Biochemist: How does a binder cover exposed hydrophobic side chains when charged ones lie right beside them? That is the problem at this site on a DUF3781 domain-containing protein from Eubacteriales.

The target sequence is: MRRVAPARAGEGTVRENTAPPRPHELHTTPLGAARLCKNLGFAPQDVMRQCIRCIAQPGAVYQRRGKNWYITSADCEFVVNAGSGTVITAHRRPPPQNGS

The starting nanobody is: QVQLQESGGGLVQAGGSLRLSCAASGYTGNINLTAWYRQAPGKEREFVAAILRSGIADYADSVKGRFTISRDNAKNTVYLQMNSLKPEDTAVYYCAALELTESSATFYWGQGTQVTVSS

This is the structural model for those sequences.
């Protein structure tokens, strides 16, 4: 029967659970990377590098909606979870024109 | 609050090199990306290079192969090594840092450093 609560002892010194949250490190997940590749044509090994080009543009606009930042740059919009810094998805900005 | 201080600008002959530094102070733990921009007289400010906390970097096509962005985490400093400089590289170079957190999305800007490349 364990009823000892070693107060947060398992956290702290290792790089882990006691570190401040890392929401400010921009990154993506396997699912996010798949979306970026599908929607924007990014190469899988270059996904975050290609995000840099859009996010760092001088005219990029950052808008908070719900739990996410919407980052609009040139012809792309990125959706980033505000709490984690996870790039969730992105899409081309101009709505698709009617095909023929 | 983040403060950025650029240094390393100056006058250099075409073909020469300069190394710019961007030292960050204040609460730097929330910076996701640090970047260099430049603005020549009569032109719009343009992107030069950027680097993520992870070390992933990218460059404008006009400087790729000549400029290298790097960071020293121990000093909270980002560098721009500029080689094979051309008169067209003449501009005020600005450092910027993106703080993207749960509650804020802020670019902090330095005051700029002049780079002049003469023929």
């Amino acid at each position: 029967m364990r009823r000892v609560a070693p107060a947060r002892a398992g956290e702290g010194t290792v790089r882990e659970n006691t570190a401040p949250p890392r929401p400010h490190e921009l990154h993506t997940t396997p699912l996010g990377a798949a979306r970026l590749c599908k929607n924007l044509g990014f190469a899988p090994q270059d996904v975050m590098r290609q995000c840099i080009r859009c996010i760092a543009q001088p005219g990029a606009v950052y808008q908070r909606r719900g739990k996410n930042w919407y980052i609009t740059s040139a012809d792309c919009e990125f959706v980033v979870n505000a709490g984690s810094g996870t790039v969730i998805t992105a899409h081309r900005r101009p709505p698709p024109q009617n095909g023929s | 609050q983040v403060q950025l201080q650029e240094s390393g600008g100056g006058l250099v002959q075409a073909g020469g090199s300069l190394r710019l530094s961007c030292a960050a102070s204040g609460y730097t733990g929330n910076i996701n990306l640090t970047a260099w921009y430049r603005q020549a007289p009569g032109k719009e400010r343009e992107f030069v290079a950027a680097i993520l906390r992870s070390g992933i970097a990218d460059y404008a096509d006009s400087v790729k192969g000549r400029f290298t962005i790097s960071r020293d985490n121990a000093k909270n400093t980002v560098y721009l090594q500029m080689n094979s400089l051309k008169p067209e590289d003449t501009a005020v170079y600005y450092c910027a840092a993106l703080e993207l957190t749960e509650s804020s999305a802020t670019f902090y800007w330095g005051q700029g450093t002049q780079v002049t490349v003469s023929s």

Structural biologist: The structures and binding effects are all model predictions, so experiments might show something different. Numbering runs sequentially along each chain, without an antibody scheme.

Biochemist: Is aspartate in place of the binder's Ile56 a gain, a loss or neutral?

Structural biologist: A predicted loss. This CDR2 isoleucine rests against Met48, Arg49 and Ile52 on the target's helix, and the variant has no reliable pose. A carboxylate probably suits that largely nonpolar patch poorly. The starting design remains the current lead.

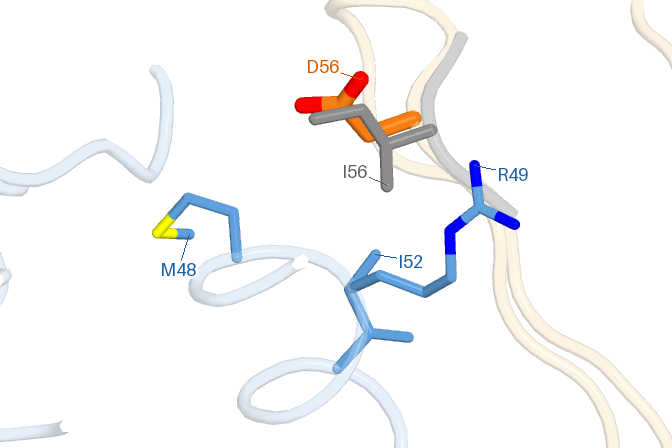
Aspartate (orange) in place of Ile56 (gray), with target Met48, Arg49 and Ile52 (blue). Dashes in these pictures mark polar contacts in a single prediction; some don't hold up in repeat predictions, and the text doesn't count them.

Biochemist: How would binding shift with tyrosine in place of Ser103?

Structural biologist: It is predicted to strengthen, making this the current lead. Either residue at this CDR3 position only grazes target Arg64 and Trp69, so the contacts don't explain the gain.

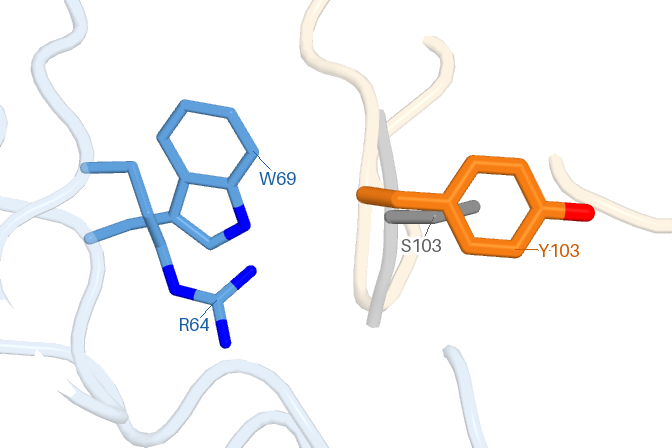
Tyrosine in place of Ser103, with target Arg64 and Trp69.

Biochemist: Does glycine in place of that Tyr103 gain or lose affinity?

Structural biologist: It loses predicted affinity, so tyrosine stays. The pose shifts, and light contact with target Arg64 and Trp69 becomes light contact with Val14, Arg15 and Trp69. Glycine may leave the loop too flexible.

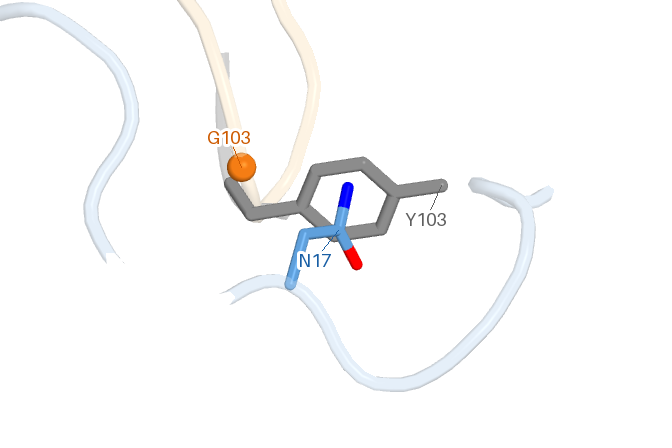
Glycine in place of Tyr103, with target Asn17 and the old binder overlaid on the new pose.

Biochemist: Do valine in place of Leu33 and aspartate in place of the binder's Arg53 improve complementarity?

Structural biologist: No, modelled binding worsens greatly, with no dependable pose. In the current lead, CDR1's Leu33 meets target Ala56, while CDR2's Arg53 lies against target Glu25, near target Arg22. Valine may fall short and aspartate may repel Glu25, but their effects can't be separated.

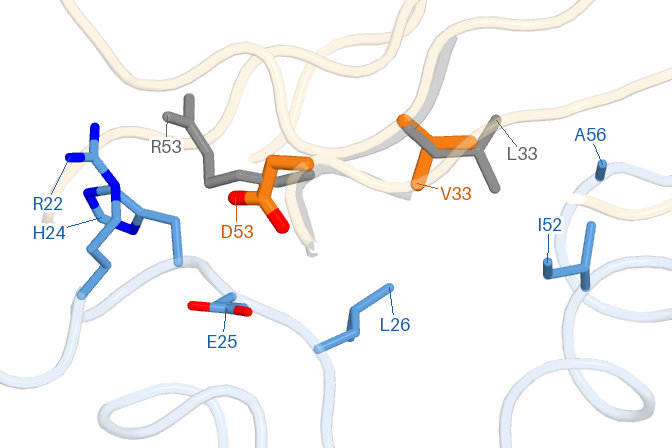
Valine and aspartate in place of Leu33 and Arg53, overlaid on the earlier pose, with target Arg22, Glu25 and Ala56.

Biochemist: Should isoleucine in place of Leu98 keep, gain or lose binding?

Structural biologist: It is expected to lose binding. This CDR3 leucine sits against target Tyr62, whereas isoleucine only brushes that ring and target Ile55. Packing elsewhere rearranges too, including lost contacts with target Leu26 and Met48. Branching nearer the backbone may spoil the fit.

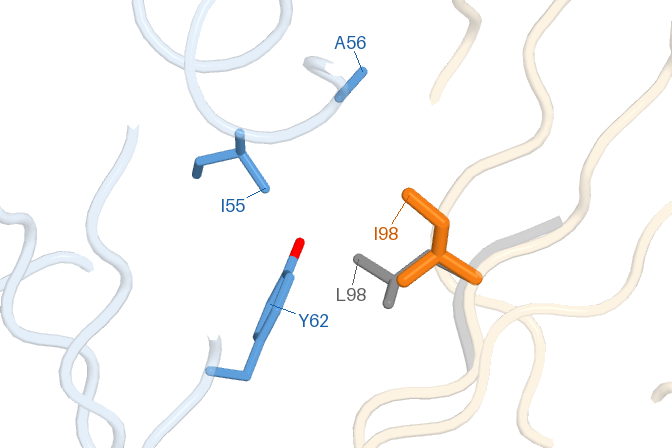
Isoleucine in place of Leu98, with target Ile55, Ala56 and Tyr62.

Biochemist: Judge threonine in place of Leu52 with glycine in place of Ser54: does binding drop?

Structural biologist: Yes, it drops sharply in the prediction, leaving no trustworthy pose. In CDR2, Leu52 covers target Met48 and Ile52, and Ser54 touches target Glu25. Added polarity, a looser loop or both could be responsible.

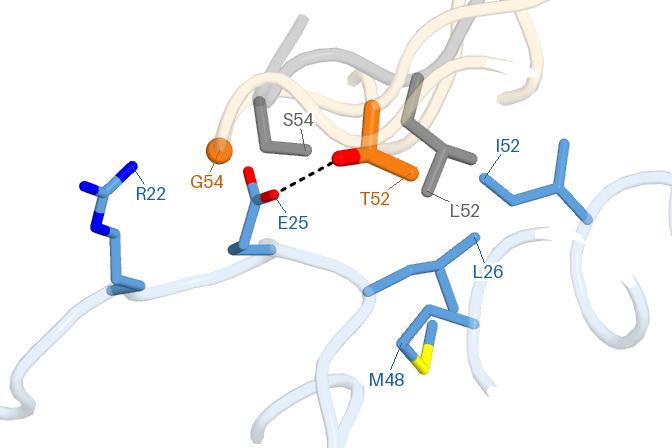
Threonine and glycine in place of Leu52 and Ser54, with target Glu25, Met48 and Ile52.

Biochemist: How would you label alanine in place of Asp58: gain, loss or neutral?

Structural biologist: A computed gain, and it joins Tyr103 in the current lead. The CDR2 aspartate forms salt bridges with target Arg49 and Arg53. Alanine gives these up but nestles against both arginines and target Ile52. Elsewhere, binder Lys64 is no longer close to the like-charged target Arg49, and binder Leu100 reaches target Tyr62, though some CDR2 packing is lost. Perhaps stripping water from the carboxylate costs more than its salt bridges repay.

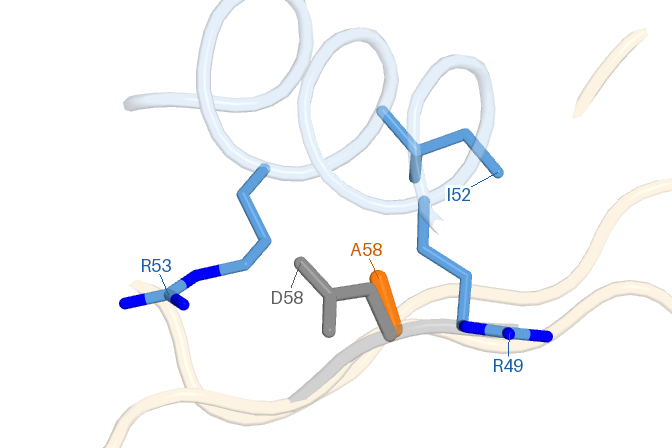
Alanine in place of Asp58, with target Arg49, Ile52 and Arg53 and the old binder overlaid on the new pose.

Biochemist: What happens to binding with lysine in place of the binder's Arg53?

Structural biologist: It is predicted to stay about the same, so arginine remains. Its backbone hydrogen bond to target Glu25 disappears, and lysine makes no lasting contact, suggesting that this bond contributes little.

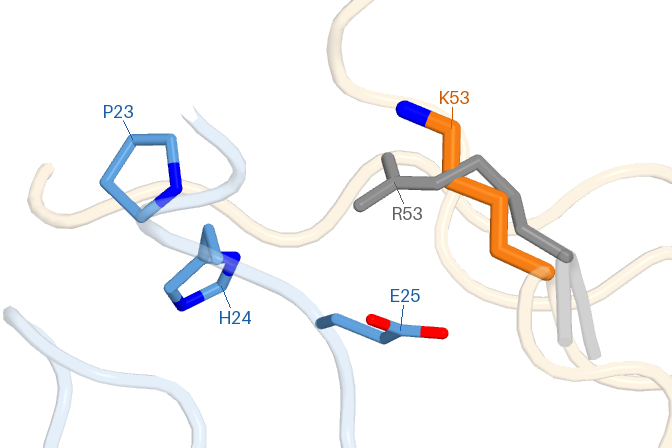
Lysine in place of Arg53, with target Pro23, His24 and Glu25.

Biochemist: Against the current lead, does phenylalanine in place of Ala105 gain or lose affinity?

Structural biologist: It loses modelled affinity. The ring keeps this CDR3 alanine's contacts with target Tyr62 and Trp69 and adds Ile71, but binder Leu98 and Leu100 both come off Tyr62. The extra bulk seems to displace its neighbours.

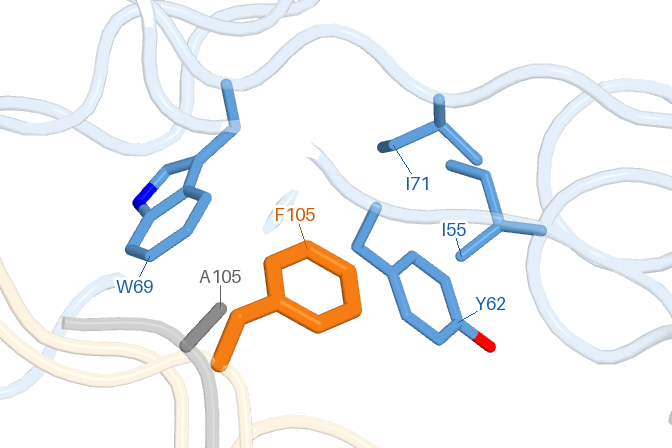
Phenylalanine in place of Ala105, with target Tyr62, Trp69 and Ile71.

Biochemist: Does valine in place of Leu52 improve the fit?

Structural biologist: No, predicted binding is essentially unchanged, and leucine stays. Valine holds target Ile52 while giving up Glu25 and Leu26, and binder Ile56 picks up target Arg49. A smaller aliphatic group apparently suffices.

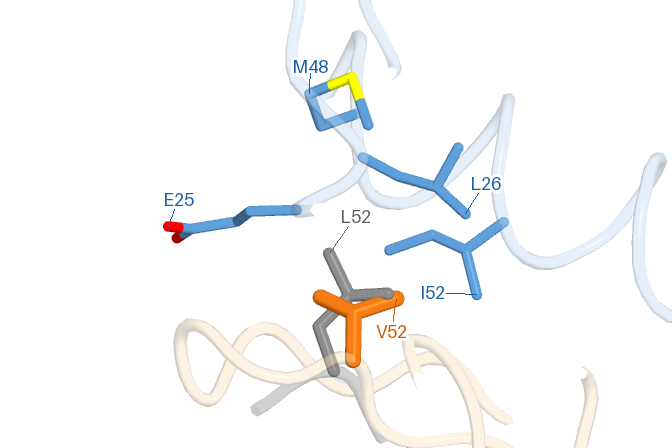
Valine in place of Leu52, with target Glu25, Leu26 and Ile52.

Biochemist: Would leucine in place of Phe107 keep, gain or lose binding?

Structural biologist: It is expected to lose a great deal. This CDR3 phenylalanine leans on target Tyr62, while leucine finds no stable partner. The ring's reach and flat face probably both matter.

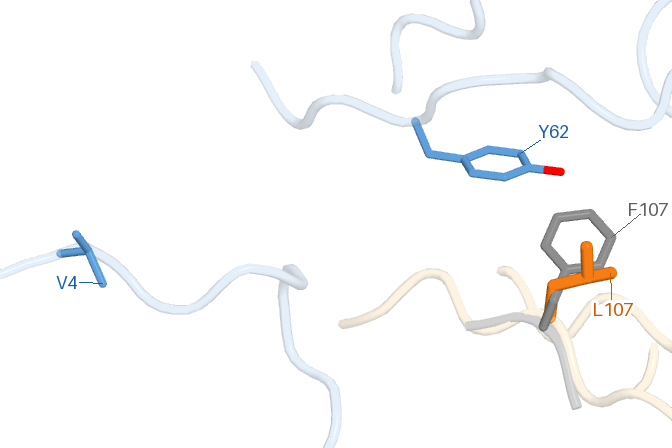
Leucine in place of Phe107, with target Val4 and Tyr62.

Biochemist: Take aspartates in place of both Gly29 and Thr101: does binding drop?

Structural biologist: No, predicted binding climbs, and both mutations enter the current lead. Position 29 in CDR1 still skims target Pro23, and position 101 in CDR3 keeps its backbone hydrogen bond to target Trp69. These unchanged contacts leave the gain unexplained.

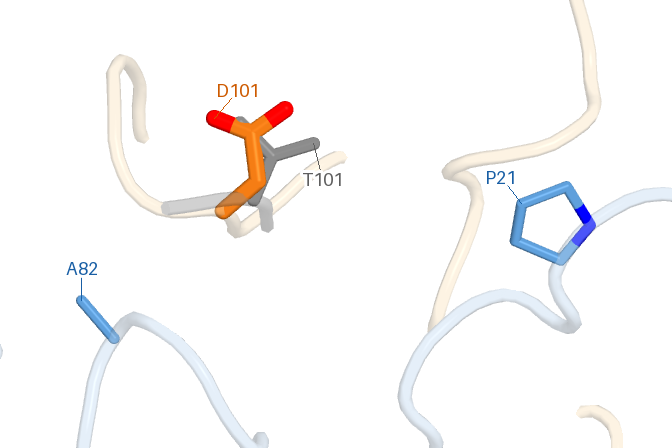
Aspartate in place of Thr101, with target Pro21 and Ala82.

Biochemist: Is leucine in place of Asp29, with histidine in place of Leu98, a gain, a loss or neutral?

Structural biologist: A predicted loss. Position 29 remains at the fringe of target Pro23, while histidine trades Leu98's packing against target Tyr62 for glancing contact with Tyr62 and Ala56. That lost packing may outweigh a new salt bridge from binder Arg53 to target Glu25, though neither mutation is isolated.

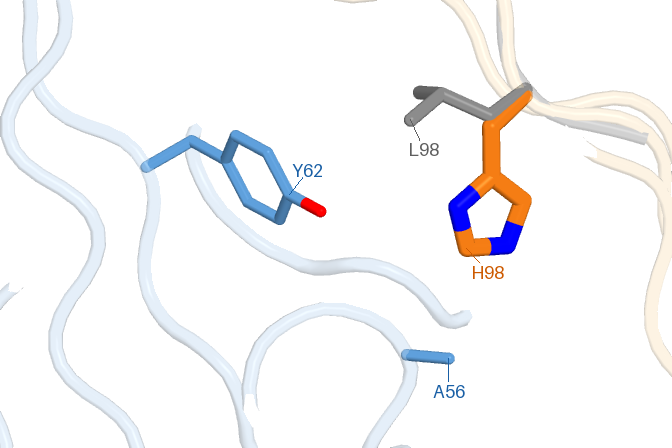
Histidine in place of Leu98, with target Ala56 and Tyr62 and the old binder overlaid on the new pose.

Biochemist: How would binding respond to tyrosine in place of Leu52?

Structural biologist: It is predicted to weaken severely, and no convincing pose emerges. Leucine fits against target Leu26 and Ile52. Since valine is tolerated, the space probably cannot take a large ring with a polar tip.

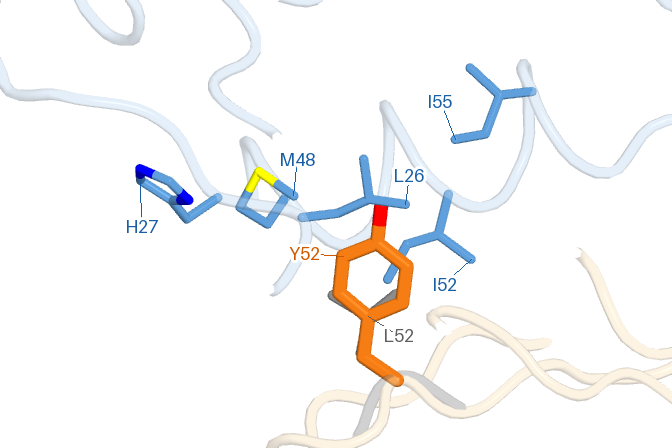
Tyrosine in place of Leu52, overlaid on the earlier pose, with target Leu26, Met48 and Ile52.

Biochemist: Does aspartate in place of Ala57 gain or lose affinity?

Structural biologist: Neither; computed affinity is conserved, and alanine stays. This CDR2 position keeps its backbone hydrogen bond to target Arg49 and adds a salt bridge to it. Competition from water may cancel the benefit.

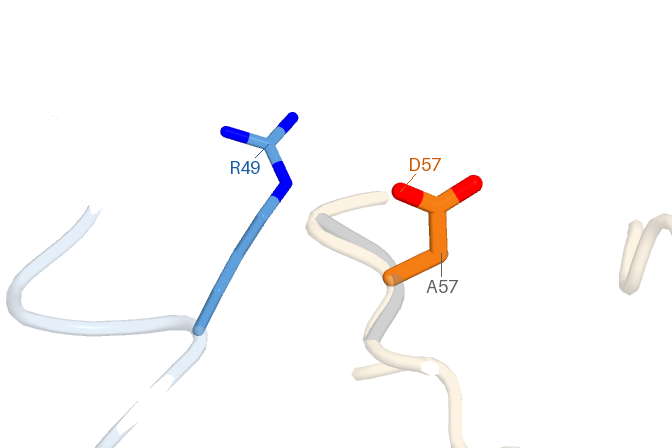
Aspartate in place of Ala57, with target Arg49 and the old binder overlaid on the new pose.

Biochemist: Does glutamate in place of Asp29 improve complementarity?

Structural biologist: No, modelled binding is about the same. Both acids scarcely reach target Pro23, so the added length seems to offer nothing.

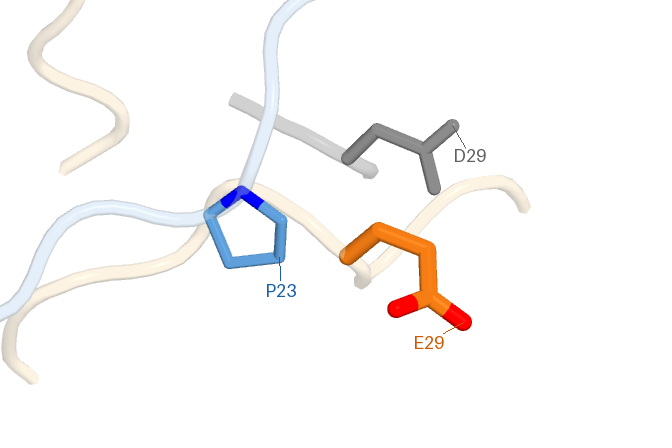
Glutamate in place of Asp29, with target Pro23.

Biochemist: And is glycine back in place of Asp29 likely to keep, gain or lose binding?

Structural biologist: It is predicted to keep it, with the same marginal contact to target Pro23. Asp29 stays in the current lead, but this reversal points to Asp101 as the source of their joint gain.

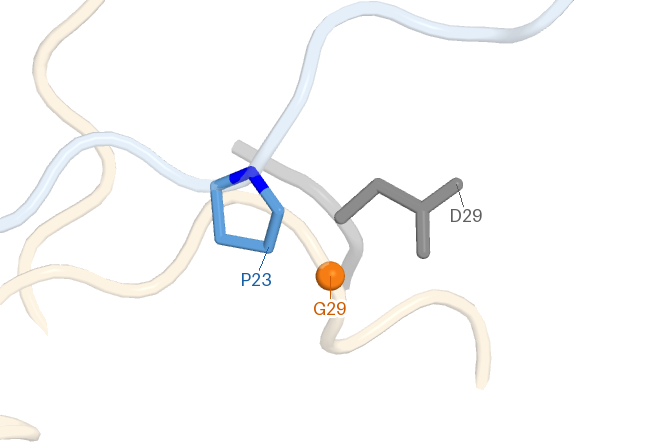
Glycine in place of Asp29, with target Pro23.

Biochemist: Judge arginine in place of Ala58 with methionine in place of Leu100: does binding drop?

Structural biologist: Yes, predicted binding falls steeply, and the pose becomes uncertain. Ala58 lies against target Arg49, Ile52 and Arg53, and CDR3's Leu100 against target Tyr62 and Trp69. A long cation beside two arginines could crowd and repel them, though methionine may contribute too.

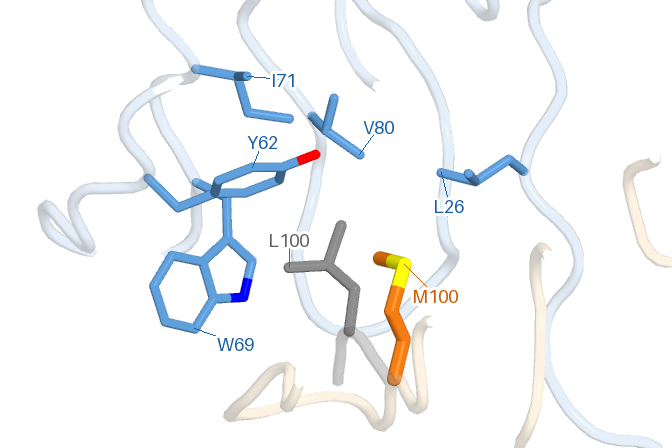
Methionine in place of Leu100, overlaid on the earlier pose, with target Leu26, Tyr62 and Trp69.

Biochemist: Gain, loss or neutral for phenylalanine in place of Leu98 with methionine in place of Leu100?

Structural biologist: A large predicted loss. Phenylalanine still meets target Tyr62, but methionine leaves it, keeping target Trp69 and reaching Leu26, Ile71 and Val80. The broader contact may come at the expense of fit around Tyr62. Methionine never appears alone, so its share is unclear.

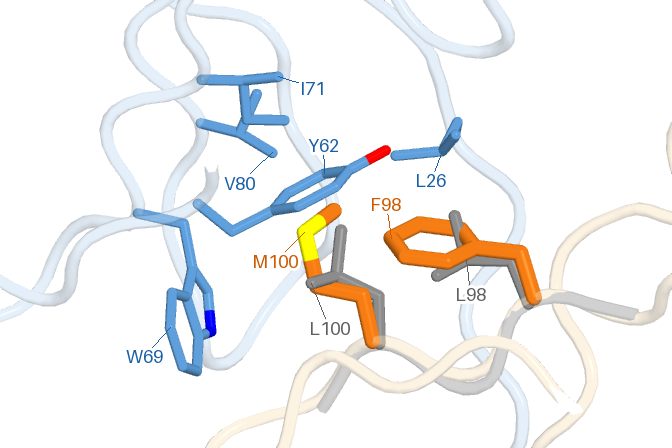
Phenylalanine and methionine in place of Leu98 and Leu100, with target Tyr62, Trp69 and Ile71 and the old binder overlaid on the new pose.

Biochemist: Which design comes out best overall?

Structural biologist: The one carrying Asp29, Ala58, Asp101 and Tyr103. It is predicted to bind far better than the start, and its interface is modelled with confidence.

Its sequence is: QVQLQESGGGLVQAGGSLRLSCAASGYTDNINLTAWYRQAPGKEREFVAAILRSGIAAYADSVKGRFTISRDNAKNTVYLQMNSLKPEDTAVYYCAALELDEYSATFYWGQGTQVTVSS

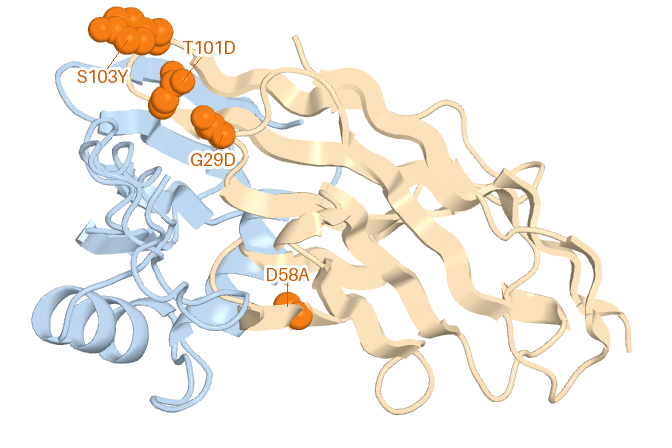
The final complex, with the target pale blue, the binder pale orange and side chains that differ from the start as orange spheres.

Biochemist: So what does this target want from a binder?

Structural biologist: The predictions favor closely fitted nonpolar side chains on two patches. Over the target's strand residues Tyr62 and Trp69, they favor binder leucines at 98 and 100, a small alanine at 105 and an aromatic ring at 107. Along the target's helix, they favor leucine or valine at binder position 52, isoleucine at 56 and alanine at 58, with Leu33 and Phe47 also making contact. Binder Asn32 and Tyr37 hydrogen-bond to the target's backbone, although no variant tests them.

Aspartate at 101 and tyrosine at 103 are favored for reasons the contacts don't reveal, while position 29 accepts glycine or either acid. The predictions argue against bulky rings at 52 or 105, aspartate at 56, glycine at 103 and anything that loosens packing around target Tyr62. Nor do the target's arginines necessarily call for acids: a salt bridge from position 57 brings no predicted gain, and at 58 alanine does better without one.